Side-chain changes in an antibody Fv against a Bradyrhizobium DUF6894 protein

An aspartate next to the C-terminus was the most distinctive residue of this site, with arginines and aromatic rings from the starting antibody gathered around it. The target was a DUF6894 domain-containing protein from Bradyrhizobium. All structures, gains, losses and ties described here were computed, not measured.

Target sequence: MPRYHFKLVDSRRVSDYGLHELIDDTIAQIEAIKLARSLRAERPELSGQNYSISVTTEDGIGICVIPLDDI

Starting Fv: VH: QVQLVQSGAEVKKPGASVKVSCKASGYTFTNHFMHWVRQAPGQGLEWMGYIFSFLDITKYNEKFKGKATMTSDTSASTAYMELSSLRSDDTAVYYCARLSANSRILEYWGQGTTVTVSS VL: DIVMTQSPSTLSASVGDRVTITCKASQSVSYSLAWYQQKPGKAPKLLISDADNLESGVPSRFSGSGSGTEFTLTISSLQPDDFATYFCQQYYRRPYTFGQGTKLEIK

This is the structural model for those sequences.
């Protein structure tokens, strides 16, 4: 199964959420949306601070960027 | 490899409507937000809003609510923007643009569609 | 809305010159500031993201700096290909807004 790197990013900061084996790019996007919604609900201090979930392949190819404030 | 190809120039009379298309290739269309930006003649750029087709989410700059309607056809990898009740001050070049895969910045731009509204 | 104001509106310079363009925000945008280059009849091209992050494939003579309300774009040694219009854009808060542009002309 392909491996995907999940990160919480803003303009300056990166929090690494690790490398995950997922079936394909579509599932990786679904998991990114779920993580973004979970963070928005459980950590309200992240709202309005331009954070996003960034997903790349193991080799660094960009898959998606999910802005927390736009979900 | 990422490519955004827009529909051709349009000349319209006041009161008409126009629908601009933006066909995407080189990536999975549903994975990315599509933004629209306009540039009136001799003026700067104005952000109009975006669509995220995976969740069918749209957000508009308040200035363009009621003027612009953003839609998409995921099977054709195409975003659309319809402008209604055209006036002469809607004359502009309209761009579609996509975010970088690694940031929230508009990296990939369509070639622009000129819409001219004249009597 | 956050107003982005560029200065100067027009800049005349010669090949080899060091040029600086400024962008002021009406309120803090933190580091959420991009710079674009636009040539006549063409779409904008992204140069700088996050105030100072040089985009891939952009020549190293371009650099950005600043945070909060004041930002600069610097071209250390102007080349013929650099004559264009430059825009800043904030993406800190919707609606995202652009500066009015700086036209860089050959002297």

Numbering is sequential along each chain and follows no antibody scheme. Binder residues carry VH or VL, and unprefixed residues, such as that aspartate, D70, are the target's. Each round was built on and compared with the reference, meaning the best design up to that point.

1. The VL Y91->W/R94->L variant looked like a worse binder than the reference in the prediction. In CDR-L3, VL R94 had formed a salt bridge with D70, while VL Y91 only grazed N50. The variant could not be placed reliably on the target. Leucine cannot pair with a carboxylate, which suggested one cause, though the larger tryptophan may also have contributed.

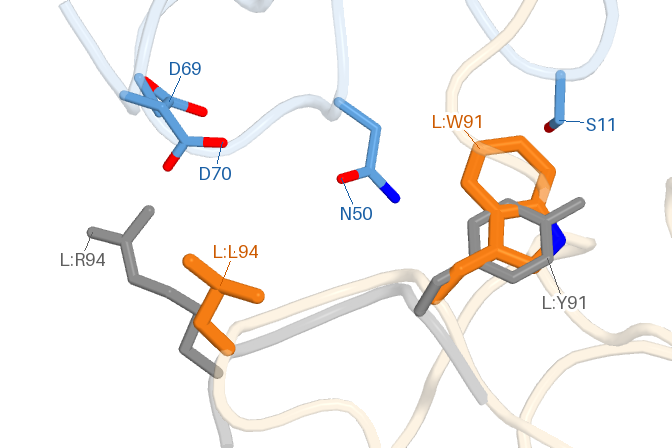
VL Y91->W/R94->L near S11, N50, D69 and D70, with old side chains in gray, new ones in orange and target residues in blue. Here and below, any dashes link polar atoms that lie close in one sampled model; the text follows the consensus of the predictions, so the two can differ.

2. Predicted affinity decreased following VH H32->W/VL R94->T. The histidine had hydrogen-bonded to the backbone of I63, in a target strand, and the arginine had paired with D70. No dependable complex emerged. Tryptophan probably could not copy the histidine's bonding geometry, and threonine has no charge, so either substitution could have been responsible.

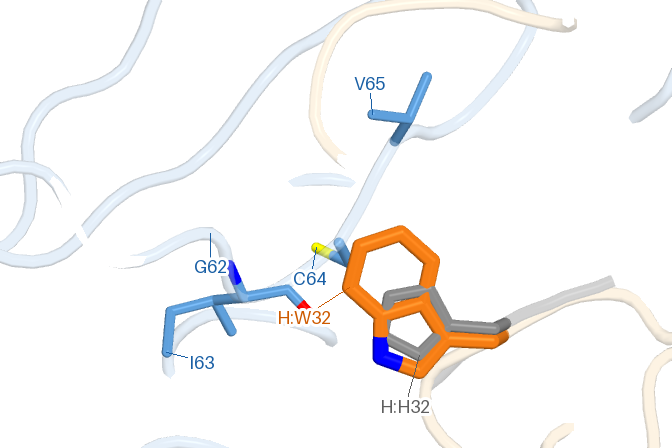
VH H32->W beside G62, I63, C64 and V65.

3. VH Y50->R/L55->Y was one to drop, predicted to bind far worse. In CDR-H2, VH Y50 had both hydrogen-bonded to D70 and rested against it, and VH L55 had covered the helix residue I33. The new contacts were uncertain. Arginine might seem a natural partner for aspartate, but it may have lacked the ring's fit, or the new tyrosine may have crowded the helix.

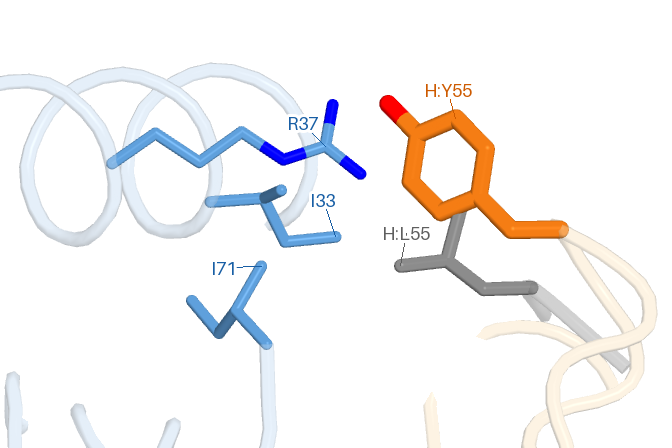
VH L55->Y with I33, R37 and I71.

4. If tested, VH F52->E/VL Y31->F was expected to come out far behind the reference. VH F52 had lain against I33 and I66, and VL Y31 against R12. Modelling settled on no clear binding mode. Putting a carboxylate between isoleucines seemed the likelier problem, since the VL substitution kept its ring, but the two were not separated.

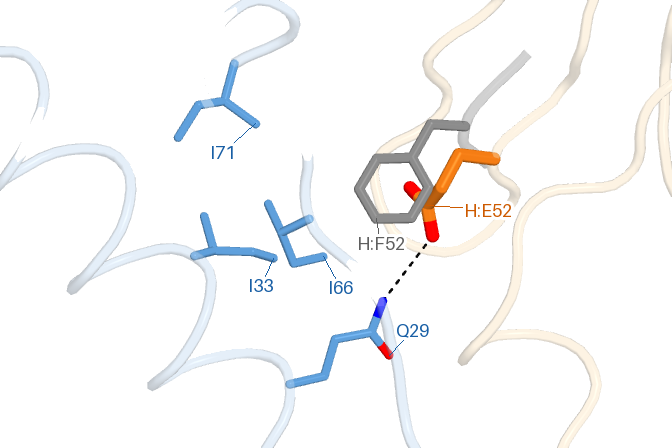
VH F52->E among Q29, I33, I66 and I71.

5. Against the target, VH T30->Y/R104->F performed far worse than the reference in the calculations. The backbone of VH T30 had bonded to Q29. VH R104, in CDR-H3, had hydrogen-bonded to N50, lain along S52 and P67, and paired with D70. Without a trustworthy structure the cause stayed open, although a rigid ring may have been too bulky at either position.

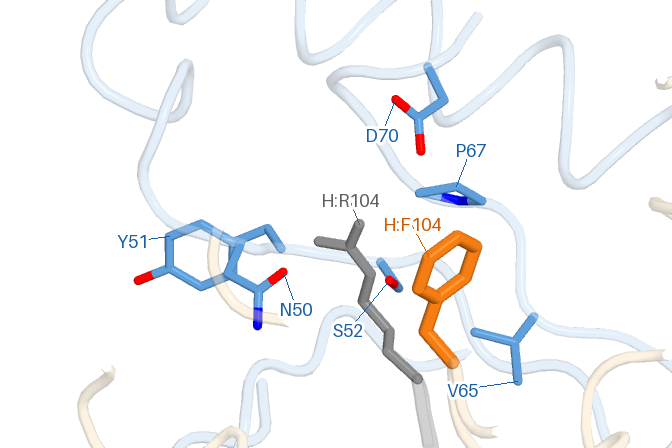
VH R104->F with N50, S52, P67 and D70.

6. The modelled effect of VH A101->F/VL D52->E was reduced target engagement. VH A101 had sat against G62, and VL D52 had formed a salt bridge with R12. The variant's placement was unresolved. An alanine against a glycine implies a close approach, perhaps too close for a phenyl ring, while glutamate kept the charge but lengthened its reach.

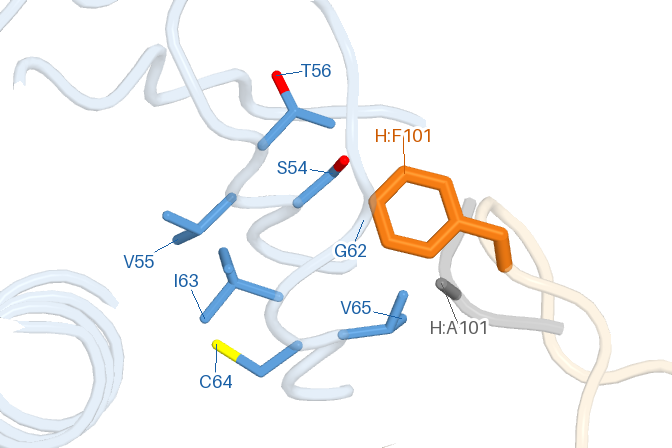
VH A101->F near S54, T56, G62 and V65.

7. The VL D50->E/Y91->N variant looked like a weaker binder in the model. VL D50, in CDR-L2, had rested on S11, and VL Y91 had made only marginal contact with N50. No convincing arrangement was found for the variant. The longer acid may have fitted the S11 loop poorly, or removing the ring may have unsettled neighbouring binder loops.

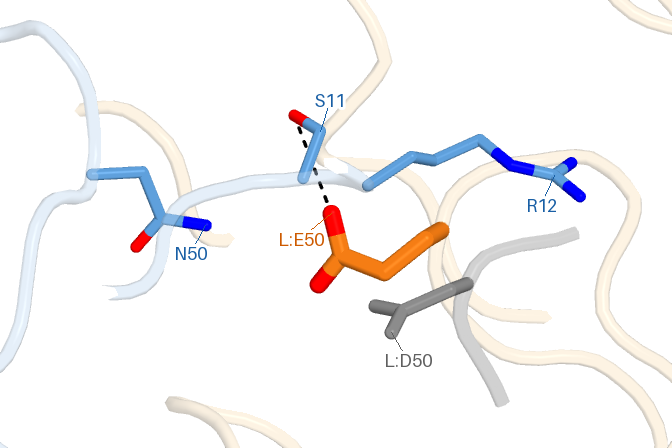
VL D50->E beside S11, R12 and N50.

8. Computed affinity fell sharply following VH L55->N/VL S32->I. The leucine had offered I33 a nonpolar surface, and the serine, in CDR-L1, had hydrogen-bonded to S11 and N50. New contacts could not be assigned, but both substitutions plausibly mismatched their surroundings: an amide faced a hydrophobic patch, and a hydrocarbon replaced a bonding hydroxyl.

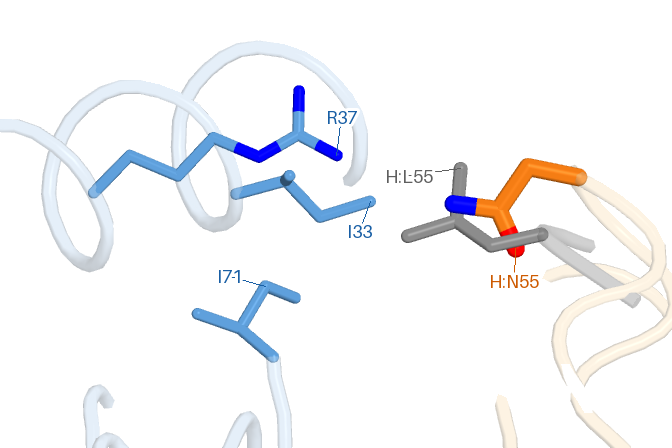
VH L55->N with I33, R37 and I71.

9. VH F33->M/VL Y91->S was a discard, with weaker predicted binding. The ring of VH F33 had lain against P67 and D70, whereas VL Y91 hardly reached N50. The modelled complex was too uncertain to interpret. Aromatic faces pack well on proline, so a flexible methionine may have been a poor replacement, though the serine could share the blame.

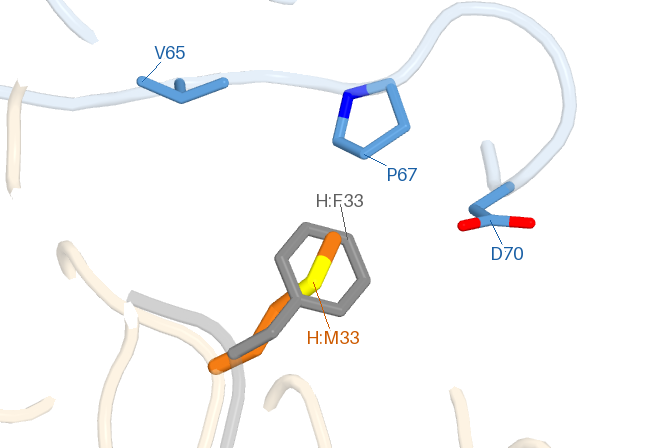
VH F33->M near V65, P67 and D70.

10. In a test, VH R104->L/VL Y92->F was expected to finish far ahead, and it became the reference. VH L104 kept the packing against S52 and P67 but gave up arginine's hydrogen bond to N50 and salt bridge to D70. VL F92 settled against Q49 and N50, where the tyrosine had only brushed G48, and VL D50 gained a hydrogen bond to S11. The lost salt bridge was evidently dispensable, perhaps because VL R94 also served D70. Neither substitution could be credited alone.

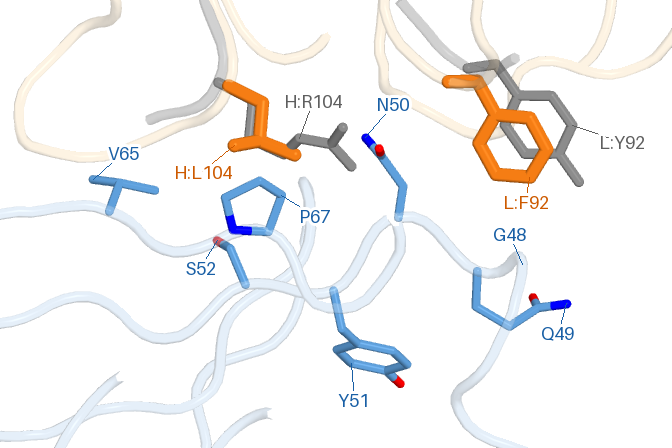
VH R104->L/VL Y92->F with G48, Q49, N50, S52 and P67.

11. VH F52->Y/I57->K performed better than the reference in the prediction, and both substitutions were carried forward. VH F52 had by now been only skimming Q29, I33 and I66. Tyrosine hydrogen-bonded to Q29 and packed against I33, apparently suiting a helix face that mixes polar and greasy groups. VH K57 leaned on D70, which the isoleucine had scarcely reached. Q29 also exchanged its bond to the VH T30 backbone for one to VH N31, and VH L55 lost contact with I71.

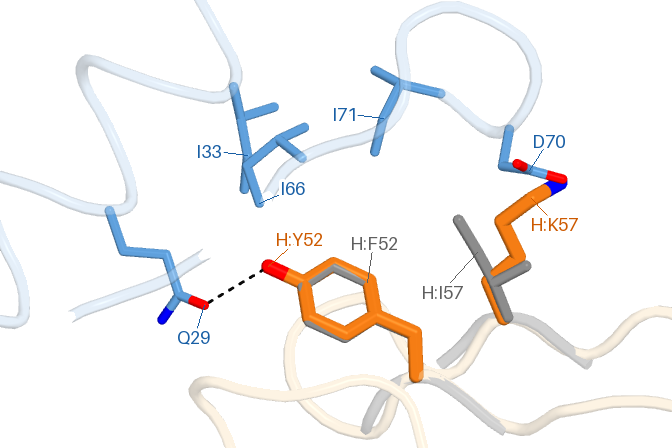
VH F52->Y/I57->K with Q29, I33, I66, D70 and I71.

12. With VH S100->T/VL S32->L, predicted engagement was greatly reduced. VH T100 just brushed V65, as the serine had. VL L32 still touched N50 but lost the hydrogen bonds to S11 and N50. VL F92 also came away from Q49 and N50, and VH Y52 from I33. Together with round 8, this suggested that VL position 32 needed a small polar residue, although neither round changed it alone.

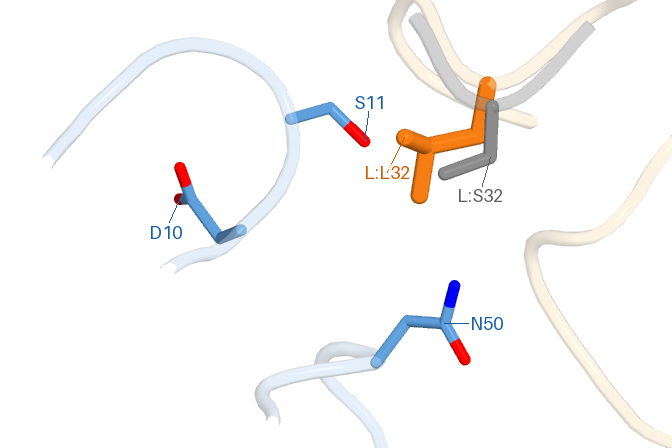
VL S32->L beside D10, S11 and N50.

13. The VH K57->L/L104->Q variant looked like a better binder in the model and became the reference. VH Q104 retained the packing on S52 and P67 while adding hydrogen bonds to the N50 side chain and the backbone of N50 and Y51. An amide both donates and accepts hydrogen bonds, which probably suited this stretch of main chain. VH L57 made only glancing contact with D70, less than the lysine had, and VH Y52 gained packing against I66.

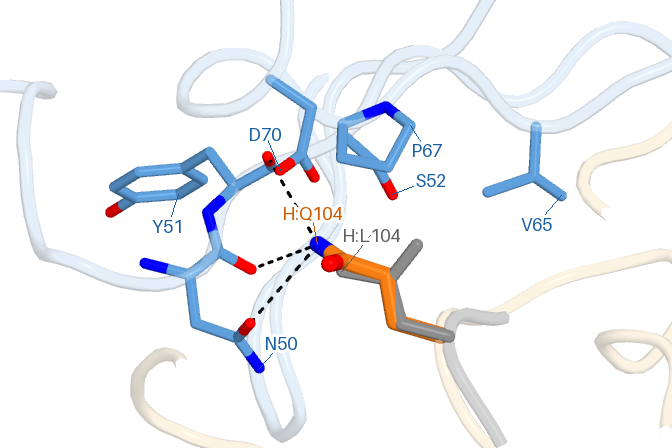
VH L104->Q with N50, Y51, S52 and P67.

14. Predicted affinity dropped steeply following VH Y52->N/VL Y91->R. VH Y52 had reached Q29 and I66, but the shorter asparagine held no lasting contact. VH F54 lost its packing on Q29 and I30, and VH Q104 on S52, despite new contacts from VH N31 to Q29 and VL D50 to R12. VL R91 kept the tyrosine's backbone hydrogen bond to N50, so the missing VH ring seemed the likelier cause.

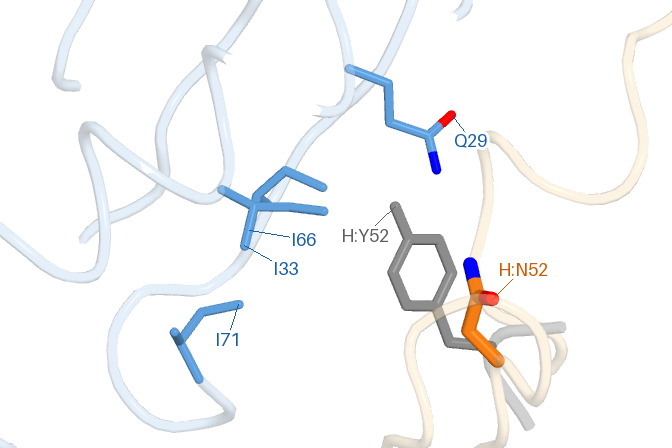
VH Y52->N among Q29, I33, I66 and I71.

15. VH Q104->L/VL Y91->S was dropped, as it was predicted to bind worse. Leucine still lay against S52 and P67 but could not make glutamine's hydrogen bonds to N50 and Y51. VL S91 preserved the bond from its own backbone to N50. This agreed with round 13 on the likely value of the amide, though a cost from the serine could not be excluded.

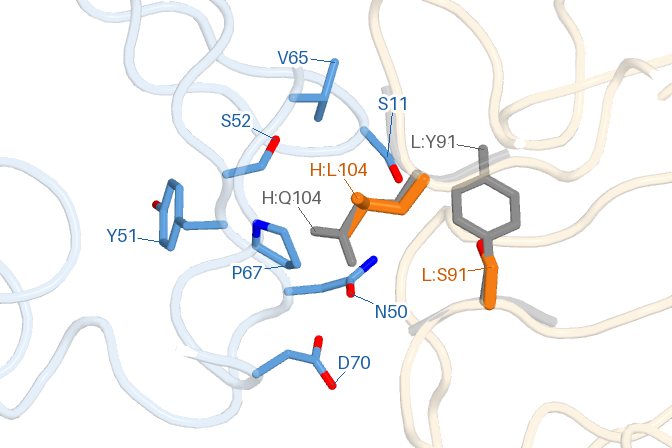
VH Q104->L/VL Y91->S with S11, N50, Y51, S52 and P67.

16. If tested, VH L57->K/L99->P was expected to trail the reference. Where leucine had grazed D70, VH K57 hydrogen-bonded to the backbone of I71, and VH Y52 gained contact with I71 too. Neither residue at VH position 99 held on to the target. However, VH Q104 lost its bond to the N50 backbone, VH F54 left T26, and Q29 switched from VH N31 back to VH T30. Proline may have distorted CDR-H3, but the lysine's share was not isolated.

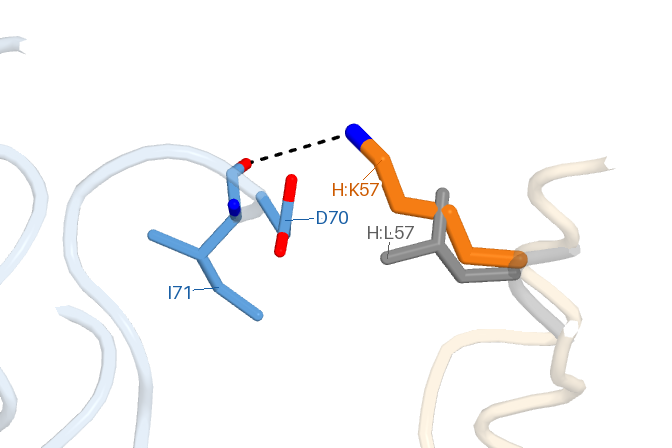
VH L57->K beside D70 and I71.

17. VH N102->T/VL F92->N performed on par with the reference in the calculations and was not carried forward. Threonine, like the asparagine it replaced, only skirted V9, S54, T56 and V65. VL N92 gave up the ring's packing on Q49 and N50 for a faint touch on N50, and VL R93 lost its bond to the G48 backbone. The contacts did not explain why these losses had no apparent cost.

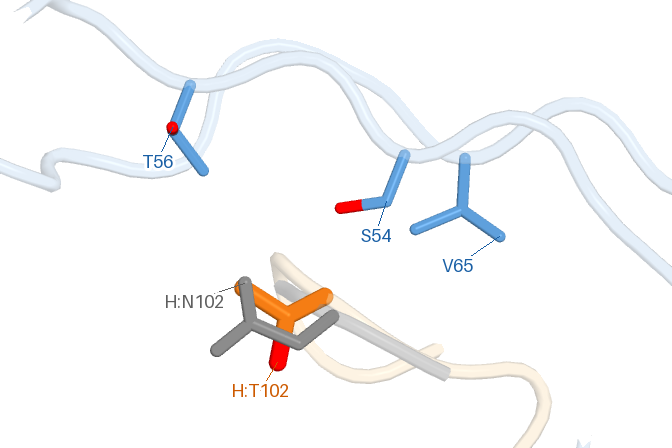
VH N102->T near S54, T56 and V65.

The best design overall came from round 13. It differed from the start by VH F52->Y/I57->L/R104->Q and VL Y92->F, had a confidently modelled interface, and was predicted to bind far better.

Final Fv: VH: QVQLVQSGAEVKKPGASVKVSCKASGYTFTNHFMHWVRQAPGQGLEWMGYIYSFLDLTKYNEKFKGKATMTSDTSASTAYMELSSLRSDDTAVYYCARLSANSQILEYWGQGTTVTVSS VL: DIVMTQSPSTLSASVGDRVTITCKASQSVSYSLAWYQQKPGKAPKLLISDADNLESGVPSRFSGSGSGTEFTLTISSLQPDDFATYFCQQYFRRPYTFGQGTKLEIK

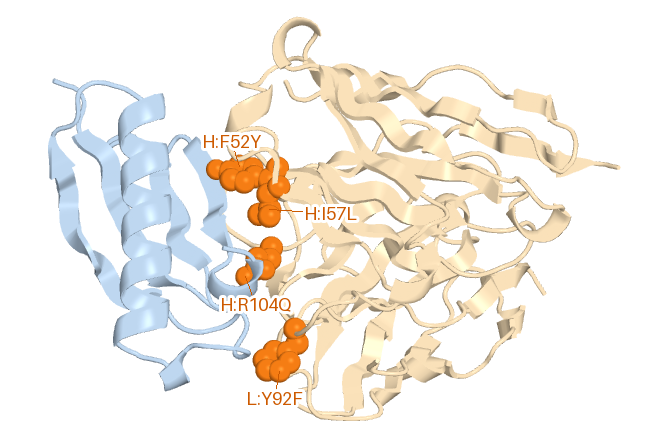
The whole final complex, with the target in pale blue, the binder in pale orange and side chains that differ from the start as orange spheres.

At N50, the predictions favored neutral hydrogen-bonding partners. Glutamine at VH 104 bonded to N50 and Y51 while packing on S52 and P67, and a small serine at VL 32 linked N50 with S11. Along the helix they favored rings and nonpolar surface: VH Y52 bonding to Q29 and reaching across to I66, VH F54 over T26, Q29, I30 and I33, and VH L55 on I33.

The favored designs also held D70 with VH Y50, VH F33 and the positive charge of VL R94. They met R12 with the ring of VL Y31 and the acid of VL D52, S11 with VL D50, and the I63 backbone with VH H32. VH 102 and VL 92 appeared more tolerant.

The predictions disfavored variants with bulky aliphatic residues at VL 32, a short polar or acidic residue at VH 52, large rings at VH 32, 101 or 104, proline at VH 99, or loss of VH Y50 or VL R94. Because substitutions always came in pairs, each of these single-position preferences remained an inference.